# Substitutions in a minibinder against a Saccharothrix MaoC-like protein

The binder covers two adjoining surfaces of a MaoC-like domain-containing protein from Saccharothrix: an exposed β-strand edge and a largely nonpolar helical patch. In the 70-residue starting design, the first strand pairs with that edge and the first helix lies across the patch.

Target sequence: MSVPAVGDRLAVVEVETISRERLREFAVVSGDDNPVHLDDEAARRGGLDGVVTHGMLVMAHLGRLVASAGALRSFKVRFTAPTPVGSRVTCGGKVVAVEAGTARLQVTAVREDGVTVARGEAVVEVRA

Starting binder: GDVTVTFERDPDDGTWTATIEAPDGAPLDIDPARAAYHMSLALGPLPPEVVEELEDDPNRRRVRVRVDLL

This is the structural model for those sequences.
């Protein structure tokens, strides 16, 4: 997509099933070893059905998506539902505004059951 | 309530602000320096340096980071 227009869709990214092994690896890299991401009983004590994915792992996939459209100027994500371990998540988005060499993007991460787990908005610099 | 993470570039000096905000009463369990680190992997090859802590409140953490340019 050489020049973005309002309404243009970003390429859809399907995040492969997020495994317990991947969560352990992410905990090491991120330094976020909160037991709700690693231990089913700890997650249940916290009111969840079991281990859930780190929000930042989901945000990283959305970040790669928005950065594919241009140099990132700002990125905001709101985490709206947990992502259980083993979930498939689809990331997608669209251009919602274009002004003066920038584009505003809206992105979502959606579980295979249709629940939105994160919503984001980014501003990227785009080249003519 | 929903936790938000915001990552914004300062247009004047090239630093970034990472803001993590949680609804009332919810504990913050995301370190903004760690959040900035993971976002910086899309921005440059080196880990960001935290240069200033701007806010350290129960429901909101905000830091300024420097990301080396490519």
């Amino acid at each position: 997509m050489s020049v973005p227009a309002v309404g243009d869709r970003l390429a859809v990214v399907e995040v492969e099933t997020i495994s317990r092994e991947r969560l352990r690896e992410f905990a090491v890299v991120s330094g976020d070893d909160n037991p709700v991401h690693l231990d089913d009983e700890a997650a249940r004590r916290g009111g969840l059905d079991g281990v859930v994915t780190h929000g930042m792992l989901v945000m990283a996939h959305l970040g790669r998506l928005v950065a594919s459209a241009g140099a990132l100027r700002s990125f905001k994500v709101r985490f709206t539902a947990p992502t259980p371990v083993g979930s498939r998540v689809t990331c997608g988005g669209k251009v919602v505004a274009v002004e003066a060499g920038t584009a505003r993007l809206q992105v979502t991460a959606v579980r295979e059951d249709g629940v939105t787990v994160a919503r984001g908005e980014a501003v990227v610099e785009v080249r003519a | 309530g929903d936790v938000t993470v915001t990552f914004e570039r300062d247009p004047d000096d090239g630093t970034w602000t990472a803001t993590i905000e949680a609804p009332d009463g919810a504990p913050l369990d995301i370190d903004p320096a760690r959040a900035a680190y993971h976002m910086s992997l899309a921005l440059g090859p080196l880990p960001p340096e935290v240069v200033e802590e701007l806010e350290d409140d129960p429901n909101r953490r905000r830091v300024r980071v420097r990301v080396d340019l490519l």

All structures and effects on binding are computed, so they are plausible estimates rather than measurements. Each trial modifies the working design, the best so far. Target residues are labelled as such; all others are the binder's.

## Trial 1: D2->I + V5->D + W16->Q + H38->L

These substitutions are predicted to impair binding and are discarded. The binder repositions, losing the D2 salt bridge to target R78 and the V5 contacts with target M56, M59 and F79. Burying aspartate there is probably costly, although its effect is not isolated.

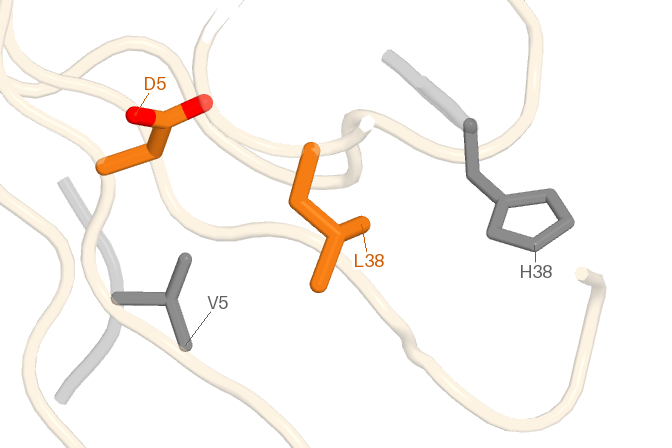
V5->D + H38->L, with old side chains gray, new ones orange and target residues, in views that include them, blue. These views use one predicted model apiece and draw its polar contacts as dashes; the text counts only contacts that most of the models share.

## Trial 2: T4->I + A42->F

Predicted binding is improved, and both substitutions are kept. In the helix, F42 reaches target A60, G63 and R64, where alanine made no lasting contact. On the strand, I4 still rests against target K76 and R78. Either may bury more nonpolar surface.

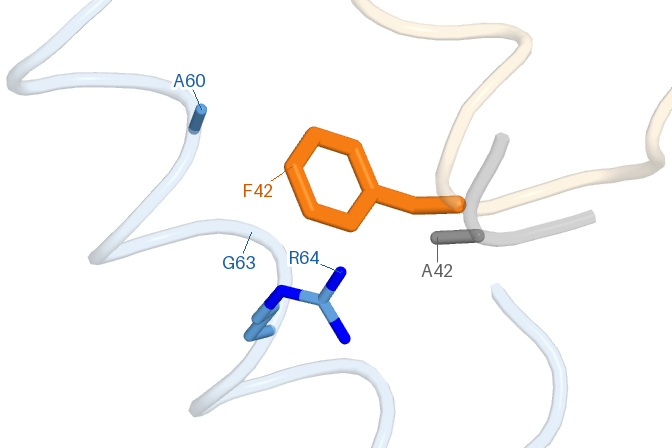
A42->F beside target A60, G63 and R64.

## Trial 3: A22->S + H38->Q + L46->D

The modelled interaction gets stronger, and all three carry forward. Q38 retains histidine's contacts with target F26, S30 and M56, while loop positions 22 and 46 stay outside the interface. M39 now meets target M56 and L41 meets target V29, suggesting a better-seated helix.

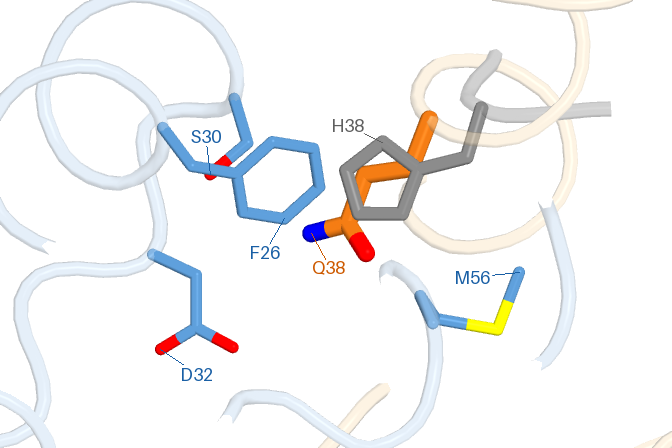
H38->Q with target F26, S30, D32 and M56.

## Trial 4: E21->V + Q38->F + L43->G

Predicted binding is greatly reduced, so the working design stands. The binder shifts: position 38 leaves the helical patch, position 43 loses target G63 and R64, and V21 on the second strand meets target S74. Altering two helix contacts together may unseat it.

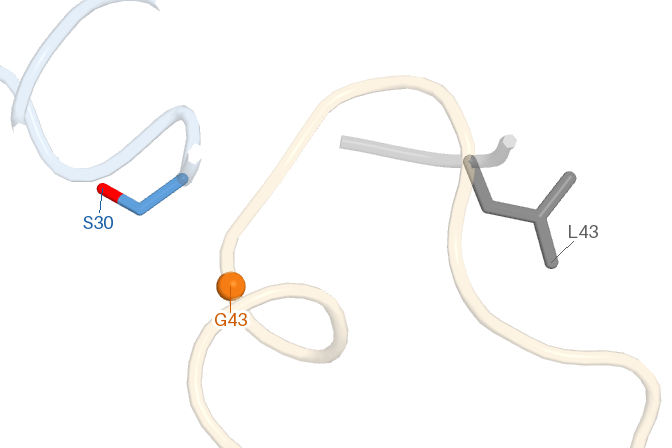
L43->G with target S30.

## Trial 5: Y37->H + P45->G

This pair is predicted to improve binding and is adopted. Helix residue H37 stays against target S30 but lacks tyrosine's hydrogen bond to the target V29 backbone, and loop residue G45 makes no stable contact. M39 gains target A60 while L43 loses target G63, an exchange that does not clearly explain the gain.

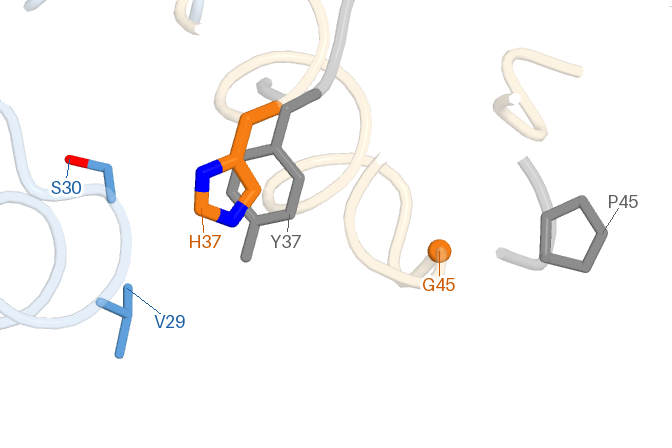
Y37->H + P45->G with target V29 and S30.

## Trial 6: D10->N + D29->T + D57->E + V67->F

Predicted binding is improved, and all four enter the working design. None of the new side chains holds a target contact, and loop position 29 no longer grazes target N34. L69 now lies against target L72, so the benefit may be indirect.

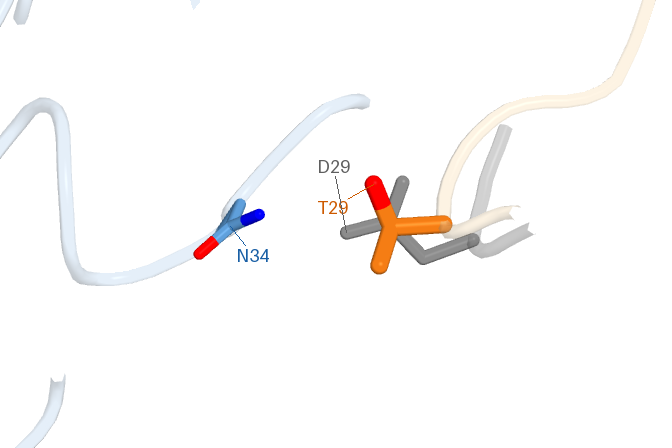
D29->T near target N34.

## Trial 7: R9->Q + L41->I

Predicted binding is essentially unchanged, and neither is kept. Q9 preserves the strand's backbone pairing with target R73 and adds a hydrogen bond to it. I41 covers target F26, V29 and S30 as leucine does, so both replacements appear to fill the existing roles.

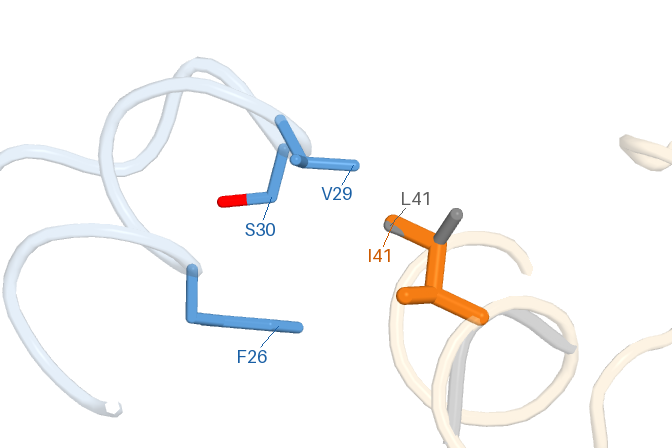
L41->I with target F26, V29 and S30.

## Trial 8: R34->Y + L43->D

The modelled interaction gets much weaker, and the pair is dropped. The binder moves, and position 43 trades target A60 and R64 for a glancing contact with target R22. R34 only brushed the target, so a charge replacing the packed leucine is the likelier cause.

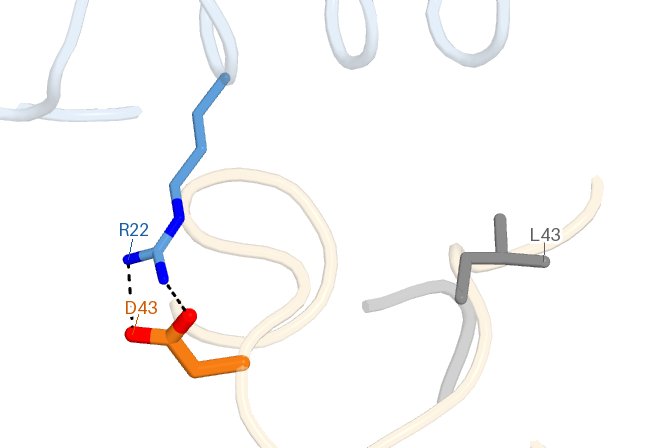
L43->D with target R22.

## Trial 9: D2->N + W16->D + L43->W + L70->Q

This set is predicted to impair binding severely and is rejected. In a rearranged complex, W43 meets target M56, but the salt bridge to target R78 disappears. So does the packing of W16 against target L72 and R73, and of terminal L70 against target G63, R64 and A67. No single loss can be blamed.

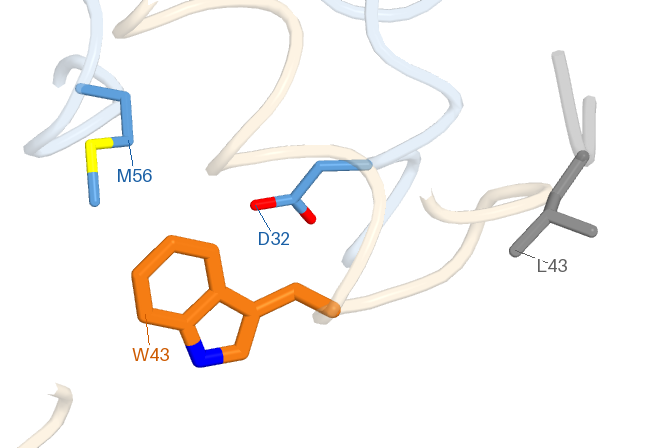
L43->W with target D32 and M56.

## Trial 10: D2->Y + L43->D

Predicted binding is sharply reduced, and the working design is retained. The variant cannot be placed reliably, leaving its contacts unknown. Tyrosine cannot form the salt bridge to target R78, and a second large setback involving D43 suggests that aspartate suits the surface at target A60 poorly.

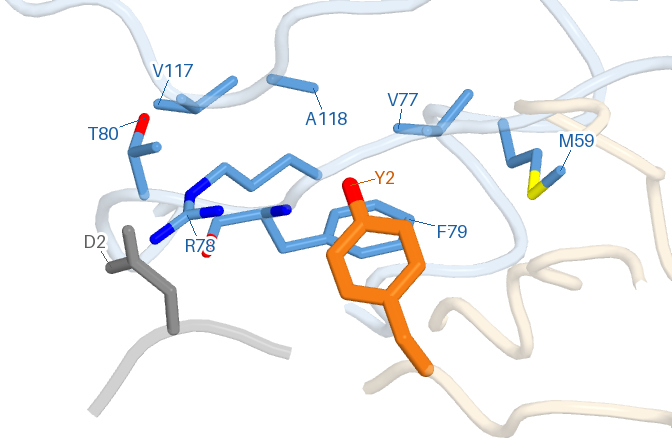
D2->Y with target R78, F79 and T80.

## Trial 11: M39->Y + L43->G

The modelled interaction stays about as strong, and the pair is not adopted. Y39 occupies methionine's site among target M56, M59, A60 and F75, while G43 only skims target A60 and R64. Either leucine is dispensable here or the larger ring offsets its removal.

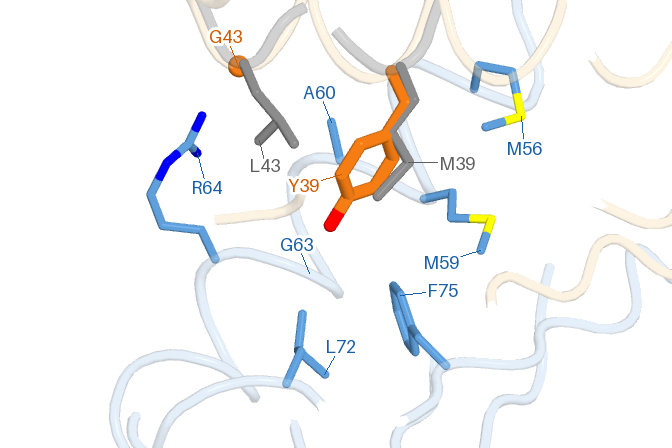
M39->Y + L43->G with target M56, M59, A60, R64 and F75.

## Trial 12: Q38->F + F42->D + L43->G

Predicted binding is greatly reduced, and none is kept. In the working design, F42 has come to lie among target F26, H54, M56 and L57, a mostly nonpolar pocket presumably unsuited to aspartate. The variant binds in another orientation, with D42 and G43 disengaged and F38 against target F26 and A60.

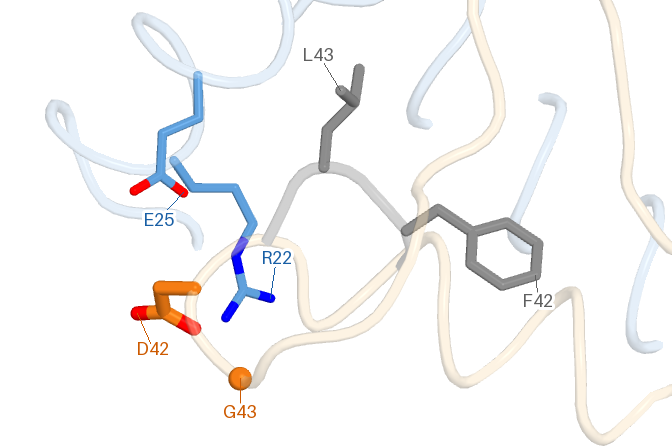
F42->D + L43->G with target R22 and E25.

## Trial 13: V3->R + M39->Q

The pair is predicted to impair binding severely and is discarded. No reliable arrangement emerges. V3 normally pairs through its backbone with target F79, while M39 sits among target M56, M59, A60 and F75. A polar amide probably fits that site badly, though arginine may also disturb the strand.

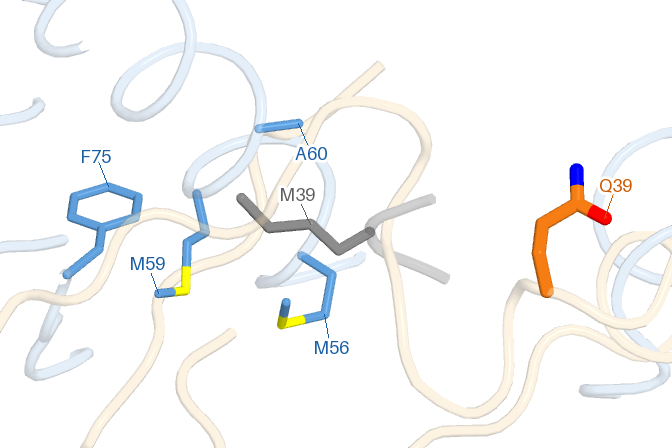
M39->Q with target M56, M59, A60 and F75.

## Trial 14: F7->L + W16->V

The modelled interaction gets weaker, so neither carries forward. L7 keeps the backbone bond to target F75 and contact with target M59 but loses target M56. V16 falls short of target L72 and R73. The smaller side chains apparently cover less surface beside the paired strands.

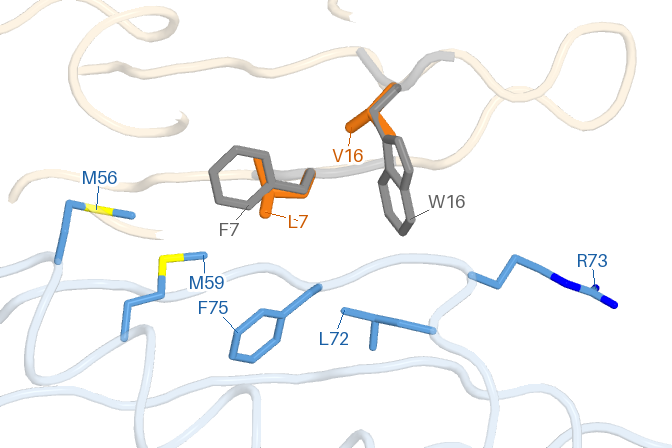
F7->L + W16->V with target M56, M59, L72, R73 and F75.

## Trial 15: F7->L + F42->N

Predicted binding is strongly reduced, and the pair is rejected. L7 retains only its backbone bond, and N42 leaves the pocket for target A60. The decline exceeds that of trial 14, which shares F7->L, pointing tentatively to the missing ring at 42.

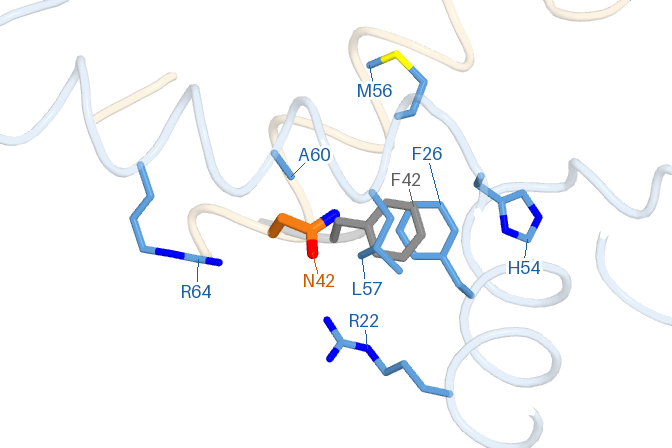
F42->N with target F26, H54, M56, L57 and A60.

## Trial 16: T6->Q + L70->V

These substitutions are predicted to impair binding and are dropped. Strand residue Q6 still touches target K76, but V70 releases target G63, R64 and A67. F42 also loses target H54 and M56, suggesting that the terminal leucine helps steady the helix.

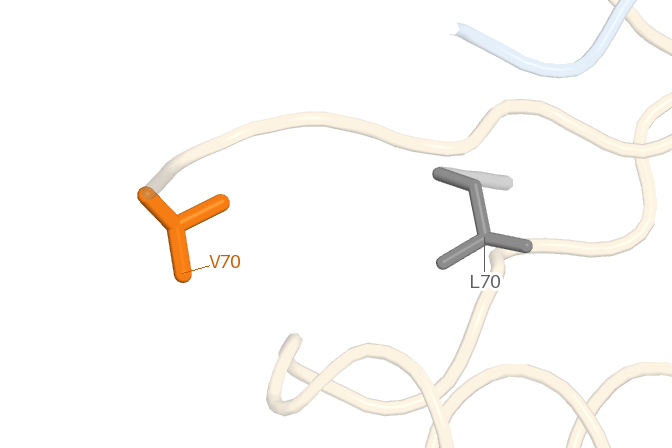
L70->V at the binder's C terminus.

## Trial 17: Q38->F + F42->D

Predicted binding is reduced, and the working design stands. D42 disengages, while F38 gives up glutamine's hydrogen bond to target D32 and takes over the pocket of target F26, H54, M56 and L57, perhaps compensating in part. Trial 12 differs only by L43->G and fares worse, so L43 appears to matter in this background.

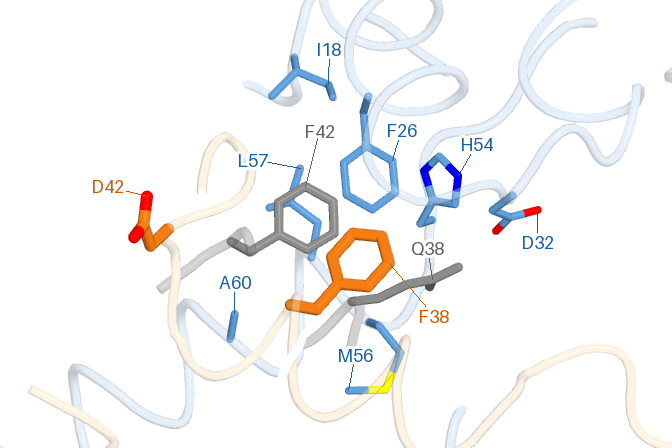
Q38->F + F42->D with target F26, D32, H54, M56 and L57.

## Trial 18: T6->Q + A35->L + L69->F + L70->R

The modelled interaction gets weaker, and the set is not kept. Q6 and helix residue L35 maintain contact with target K76 and M56, respectively. F69 only grazes target L72, and R70 detaches, possibly repelled by target R64. As in trial 16, T6->Q could contribute.

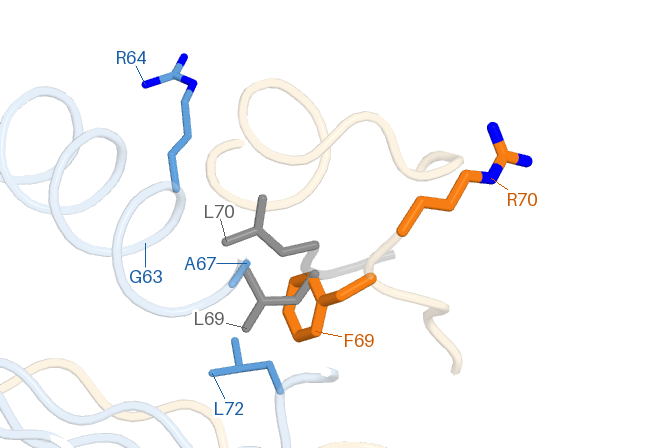
L69->F + L70->R with target G63, R64, A67 and L72.

## The final design and what the target favors

The best design comes from trial 6 and accumulates the substitutions of trials 2, 3, 5 and 6. Its predicted binding is greatly improved over the start, and its interface is modelled with confidence.

Final binder: GDVIVTFERNPDDGTWTATIESPDGAPLTIDPARAAHQMSLFLGGDPPEVVEELEDEPNRRRVRVRFDLL

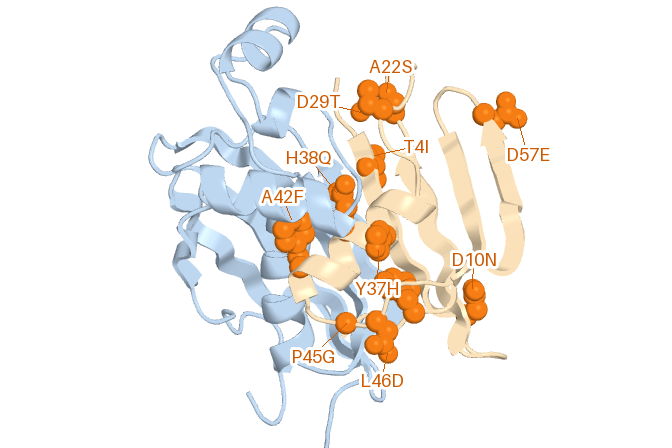
The final complex, with the target pale blue, the binder pale orange and side chains that differ from the start as orange spheres.

The predictions favor a strand whose positions 3, 5, 7 and 9 pair through the backbone with target F79, V77, F75 and R73. Nonpolar V5, aromatic F7 and W16, and acidic D2 opposite target R78 support this pairing.

On the helix, they favor an aromatic ring at 42 for the pocket around target F26 and L57, a large, mostly nonpolar side chain at 39, glutamine at 38, and aliphatic residues at 41 and 43. Leucines at 69 and 70 extend the interface to target L72 and A67.

They disfavor charged or amide side chains at 5, 39, 42 and 70, aspartate at 43, and smaller residues at 7, 16 and 70. Because every trial combines substitutions, these preferences for individual positions remain inferences.